# Substitutions in a nanobody against a Desulfosarcina peptidoglycan-binding domain-containing protein

Target, a peptidoglycan-binding domain-containing protein from Desulfosarcina: FFRLSARHSDMEVFRIKGNLRLIKKLNLPAILEFAPPDGSGVRFMALVGLTDDELRLSDGDETFSVAPASLAGLWNGVAHIFWKNYFNYTGVIPISSPGEVILSLKVHLKAMGFPIQEMTAAYDTTTRLAVETIQARNGLAVDGMVGPMTKIALYNENPLLNGPRLAGGNPEQ

Starting nanobody, numbered sequentially rather than by an antibody scheme: DVQLVESGGGLVQPGGSLRLSCAASESNFGFNYEAWYRQGPGEQRELVAVIFPNGNTLYADSVKGRFTISRDNAKNMVYLLMSNLRPEDTAVYYCNRQGLSPWGQGTQVTVSS

All structures and outcomes here come from computation, and none has been measured.

## G30Y, Y33F and F52H

The starting design is the first baseline. Its G30 backbone hydrogen-bonds to target N162, Y33 hydrogen-bonds to target S104 and lies against V107 and H108, and F52 rests on target V107, A111 and L160.

The predicted outcome is a large loss of binding. No reliable pose emerges, so the responsible substitution cannot be identified.

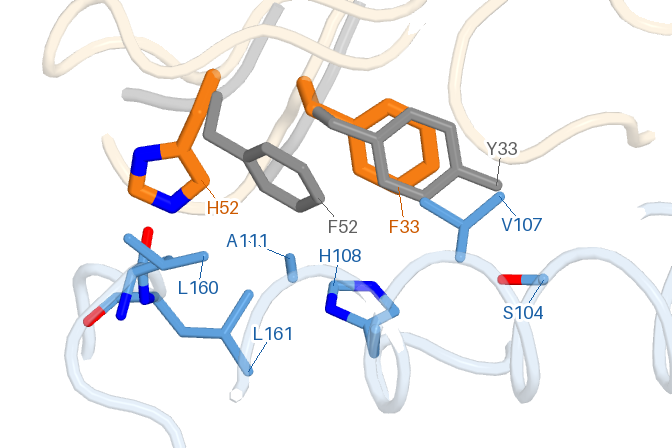
F52H and Y33F laid onto the earlier pose near target S104, V107 and L160, with old side chains gray, new ones orange and target residues blue. Here and below, any dashes link polar atoms that lie close in one sampled model; the description keeps to bonds found in a majority of the models.

## F31R, Y33I and N54R

Binder F31 touches target K84 and N162, Y33 sits by target S104, V107 and H108, and N54 leans on target L160.

Set against the baseline, this mutant is predicted to bind better, and it becomes the new baseline. R31 makes backbone hydrogen bonds with target K84 and Y86, despite the like charge of K84. I33 meets target Y86 and L161, while R54 keeps L160 and hydrogen-bonds to target N162 and the backbones of P159 and L160. Binder P53 also reaches target Y86, though N32 loses its bond to target H108. Closer engagement of these target loops probably explains the gain, which belongs to the set as a whole.

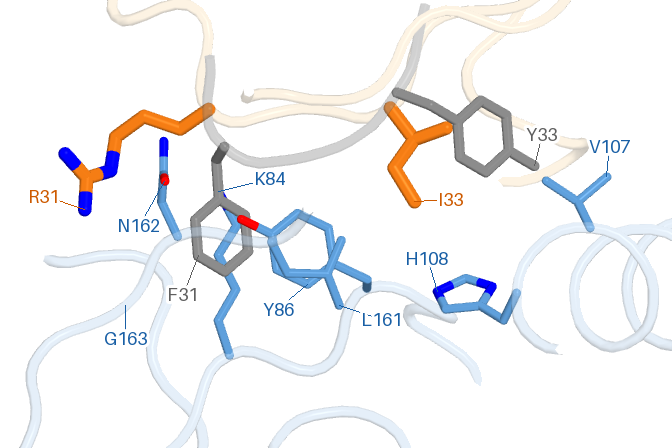
F31R and Y33I near target K84, Y86, L161 and N162.

## R31K, G99D and L100N

Binder R31 has backbone bonds with target K84 and Y86, G99 grazes target E100, and L100 lies against target F87 and N88.

With these substitutions in place, the binder is predicted to roughly match the baseline, which stays. K31 keeps the K84 bond, D99 makes a backbone bond with target N88, and N100 meets target Y89 and V101. The salt bridge from binder R45 to target E100 disappears, so gains and losses may cancel.

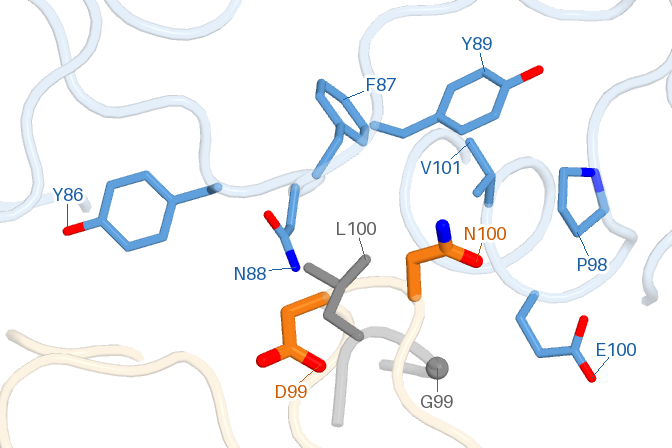
L100N and G99D near target F87, N88, Y89 and V101.

## F52L, Q98N and G99Q

Binder F52 covers target V107, A111, L160 and L161. Q98 touches and hydrogen-bonds to target S104, and G99 skims target E100.

The modelled interaction suffers badly, and the mutant has no dependable pose. Leucine may cover the hydrophobic patch less fully than phenylalanine, but the other substitutions could also be responsible.

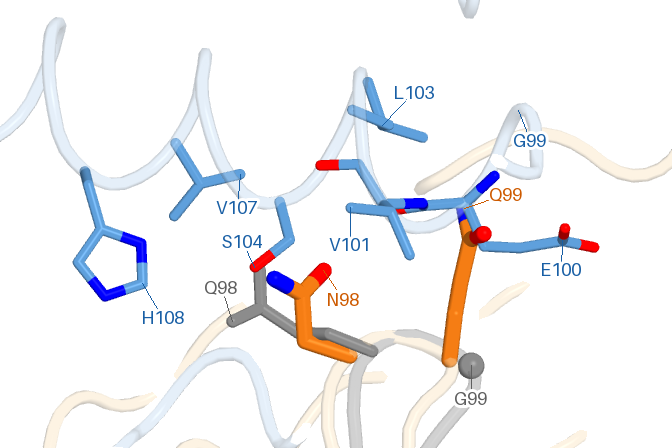
Q98N and G99Q laid onto the earlier pose near target E100, S104 and V107.

## Q98L

Binder Q98, in CDR3, lies against target S104 and hydrogen-bonds to it.

Introduce Q98L and you get a large predicted improvement, making this the baseline. L98 contacts target S104 and V107, and both it and binder R97 make backbone bonds with target N88. Binder P53 reaches target N162, while the R45 salt bridge and the contact of L100 with target N88 vanish. This face of the target helix probably suits a nonpolar neighbour better than an amide, which is costly to strip of water.

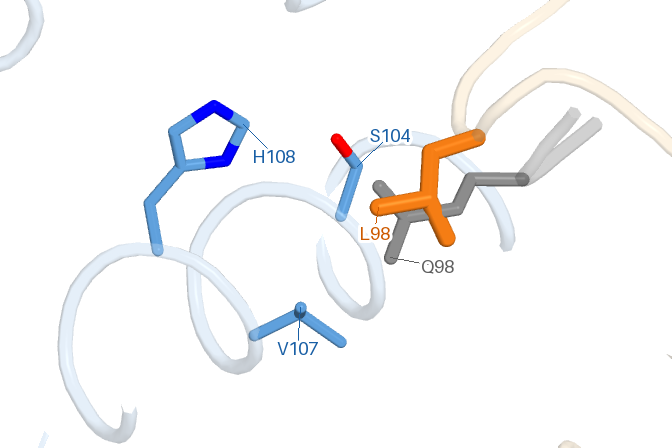
Q98L beside target S104, V107 and H108.

## L58I

Binder L58, in CDR2, only brushes target V107.

The outcome is a large predicted loss, and the baseline stands. I58 reaches target K110 and A111, and binder G99 and L100 gain contacts around target N88. However, binder P53 loses target Y86 and L161, and R97 loses its bond to target N88. In this background, isoleucine's branching may shift the binder at the expense of contacts elsewhere.

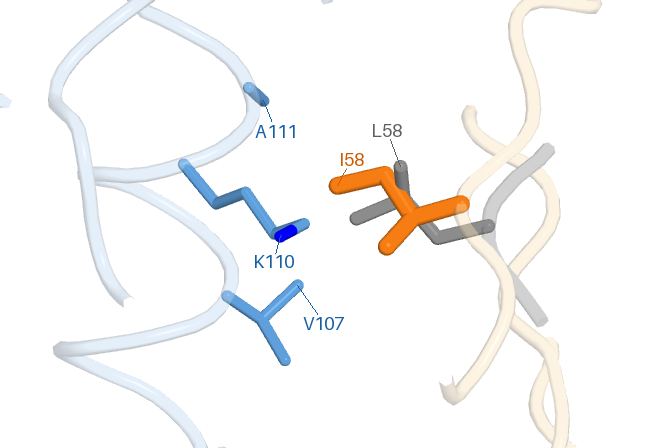
L58I beside target V107, K110 and A111.

## F29Q, F52L and L100Q

Binder F29 has no lasting contact with the target, F52 covers the patch around target V107 and L160, and L100 touches target P98.

Compared with the baseline, predicted binding is far inferior, with no trustworthy pose. F52L recurs in a poor mutant, making it a suspect, though again it has company.

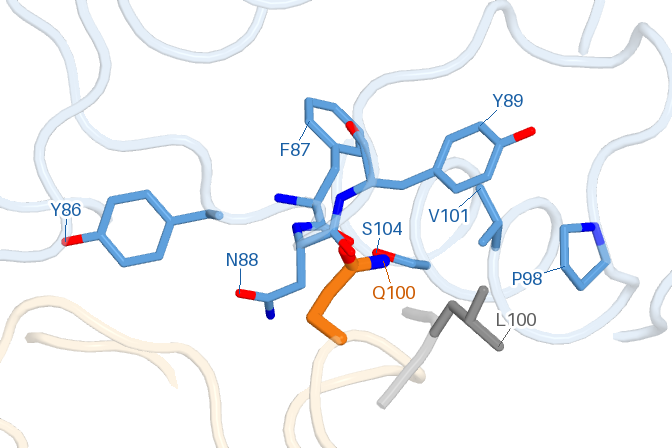
L100Q laid onto the earlier pose near target N88, Y89 and P98.

## F52V, G99D and L100A

Binder F52 fills its hydrophobic patch, G99 lightly touches target F87, E100 and S104, and L100 meets target P98.

With these in place, the binder is predicted to fall far below the baseline, and its placement is unresolved. G99D appeared earlier in a neutral mutant, which tentatively points toward the loss of bulk at binder 52 or 100.

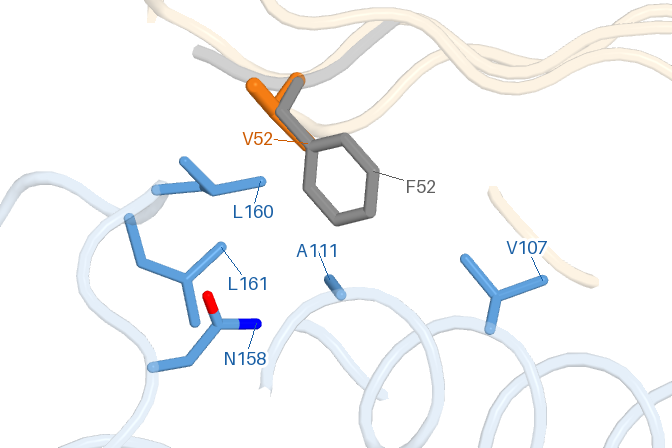
F52V laid onto the earlier pose near target V107, A111, L160 and L161.

## E26S, L98I and G99P

Binder E26 makes no stable target contact. L98 lies against target S104 and V107 with a backbone bond to N88, and G99 sits at the interface's edge.

The predicted interaction suffers severely, and no convincing pose is found. Isoleucine and proline both restrict the backbone, so together they may distort CDR3.

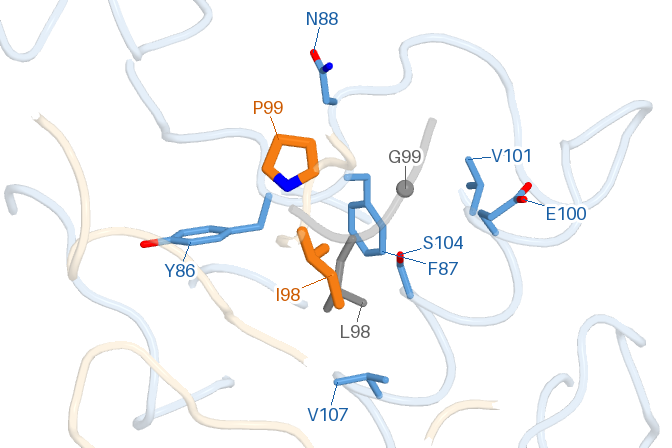
L98I and G99P near target N88, S104 and V107.

## R31Q, F52W and S101D

Binder R31 has a backbone bond with target Y86, F52 covers target V107, A111, L160 and L161, and S101 grazes target N88.

Introduce these and predicted binding declines steeply. Q31 makes backbone bonds with target K84 and Y86, but W52 misses target L161, D101 has no persistent contact, and binder P53 loses target N162. The larger ring may fit poorly, although it is not tested alone.

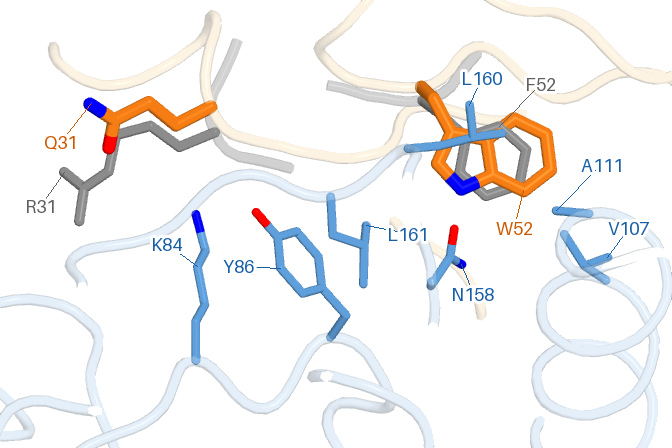
F52W and R31Q near target K84, Y86, V107 and L160.

## G30S

Binder G30, in CDR1, has no consistent contact with the target.

The outcome is a large loss of predicted binding. S30 just reaches target N162, and binder R97 loses its backbone bond with target N88. The contacts explain little here. Glycine may permit a loop shape that other residues disfavor.

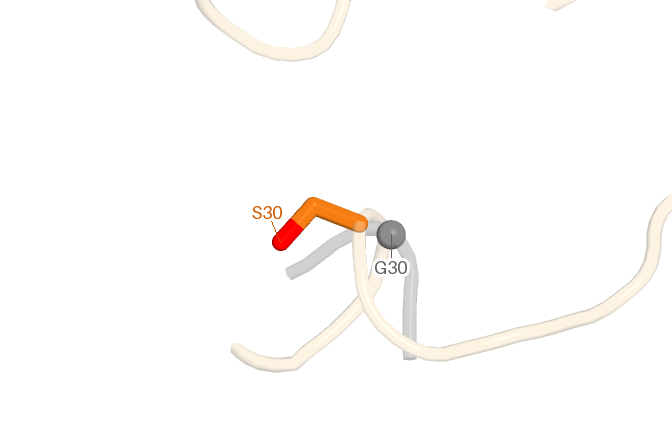
G30S, with no target residue close enough to be drawn.

## R31I, F52Y and L100G

Binder R31 bonds to target Y86, F52 sits on its hydrophobic patch, and L100 touches target P98.

Against the baseline, this mutant's predicted binding is inferior. Y52 hydrogen-bonds to target H108 but gives up A111, I31 makes only glancing contacts, and G100 makes none that persist. Binder P53 also loses target L161 and N162. The new hydrogen bond seems insufficient to offset these losses.

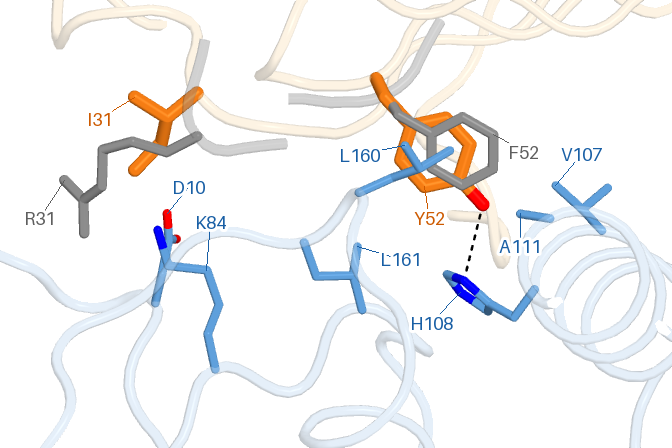
F52Y and R31I near target K84, H108, A111 and L161.

## F29V, L58I and L100Y

Binder F29 makes no lasting target contact, L58 brushes target V107, and L100 meets target P98.

With these in place, the binder is predicted to outbind the baseline, and replaces it. V29 stays out of contact, and I58 reaches target K110 and A111. Y100 lies against target Y89, P98, E100 and V101, with backbone bonds to F87 and N88, although binder R97 loses its own N88 bond. Since L58I alone scores poorly, its companions apparently offset or change its effect.

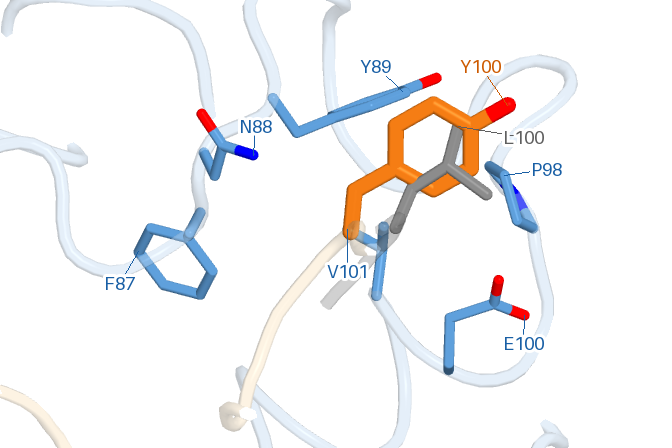
L100Y among target F87, N88, Y89, P98 and V101.

## V50F

Binder V50, in CDR2, rests against target V107.

The modelled interaction suffers greatly, leaving no credible pose. This substitution stands alone, and the likeliest reason is that the ring is too bulky for the space beside the target helix.

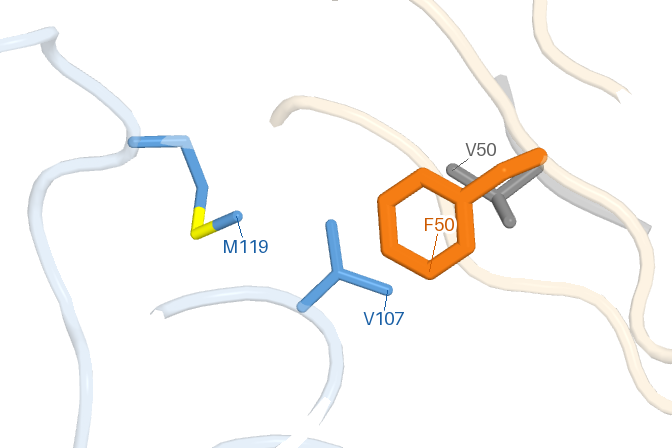
V50F near target V107 and M119.

## Y100A

Binder Y100 contacts target Y89, P98, E100 and V101 and has backbone bonds with F87 and N88.

Introduce Y100A and you get no real shift in predicted binding, so the baseline keeps its tyrosine. A100 touches only target N88. The ring's contacts therefore seem dispensable, and they cannot simply be credited with the preceding gain.

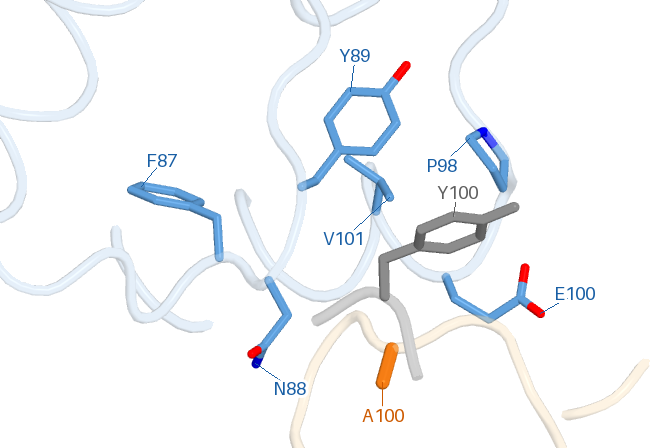
Y100A near target N88, Y89, P98 and V101.

## G30R, R54G and Y100G

Binder G30 has no stable target contact, R54 lies against target L160 and bonds to the P159 backbone, and Y100 sits by target F87 to Y89.

The predicted outcome is a loss of binding. R30 and G100 make no sustained contact, and G54 only skims target L160. As alanine is tolerated at binder 100, losing that ring is an unlikely sole cause. The changes at 30 and 54, or added loop flexibility, may matter more.

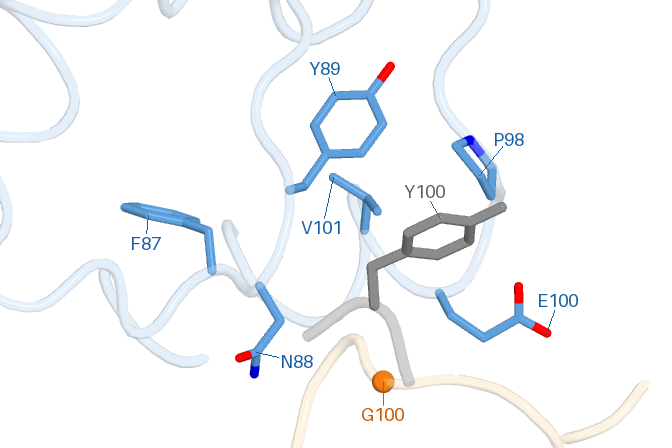
Y100G near target F87, N88, Y89 and P98.

## R31F, F52Y and S101N

Binder R31 has a backbone bond with target K84, F52 covers target V107, A111, L160 and L161, and S101 grazes target N88.

Set against the baseline, the mutant is predicted to bind far worse. F31 keeps the K84 bond, and N101 brushes target P98 and E100. Y52 again trades target A111 for a hydrogen bond to H108, hinting that a hydroxyl suits this site poorly, though the contacts do not account for so large a drop.

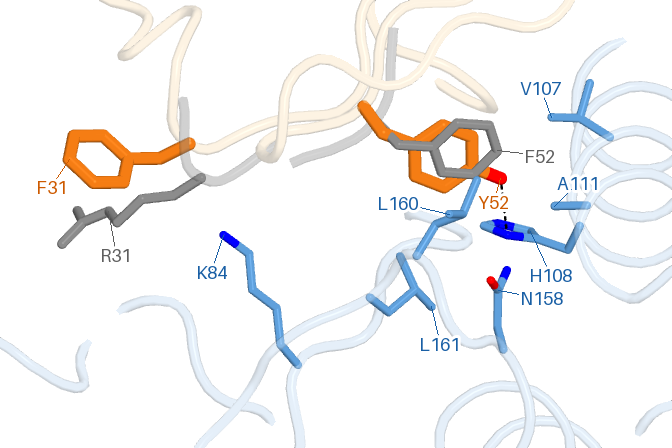
F52Y and R31F near target K84, V107, H108 and A111.

## R31I, L98F and Y100P

Binder R31 bonds to target K84, L98 lies against target S104 and V107, and Y100 has backbone bonds with target F87 and N88.

With these in place, the binder is expected to underperform the baseline by a wide margin. I31 makes a backbone bond with target Y86, and F98 keeps leucine's partners and adds a backbone bond with N88. P100 only grazes target N88. Proline lacks a backbone NH and stiffens the loop, which may contribute.

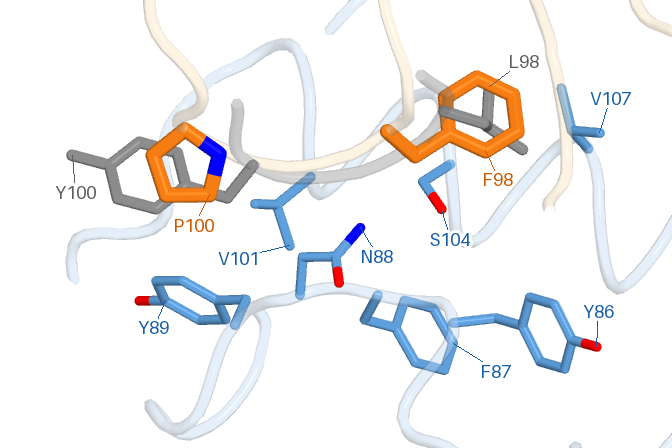
L98F and Y100P near target F87, N88, S104 and V107.

## The resulting design

The best design overall carries F29V, F31R, Y33I, N54R, L58I, Q98L and L100Y. It is predicted to bind far better than the start, with a confidently modelled interface.

Final nanobody: DVQLVESGGGLVQPGGSLRLSCAASESNVGRNIEAWYRQGPGEQRELVAVIFPRGNTIYADSVKGRFTISRDNAKNMVYLLMSNLRPEDTAVYYCNRLGYSPWGQGTQVTVSS

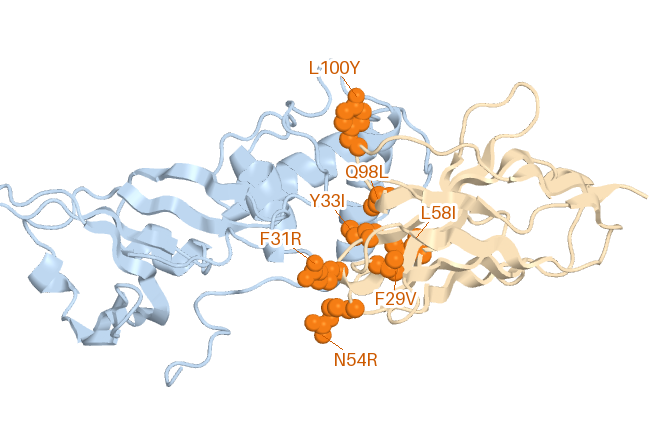
The final complex, with the target pale blue, the binder pale orange and side chains that differ from the start as orange spheres.

## What this target wants

The predictions favor close-fitting nonpolar side chains against the target helix at S104, V107 and A111 and the loop at L160 and L161. Leucine at binder 98 has the clearest support, and a small residue such as valine suits 50. Phenylalanine is favored at 52, where every replacement accompanies a decline, although none is tested alone.

Around the target's K84 to N88 and P159 to N162 loops, the predictions favor binder R31, I33 and R54 as a set, with P53 lying against target Y86, L161 and N162. Binder 100 accepts tyrosine or alanine, and I58 is supported only together with V29 and Y100.

The predictions argue against bulk at binder 50, replacing G30 and, less certainly, proline at 99 or 100. Added contacts alone are a poor guide to predicted binding.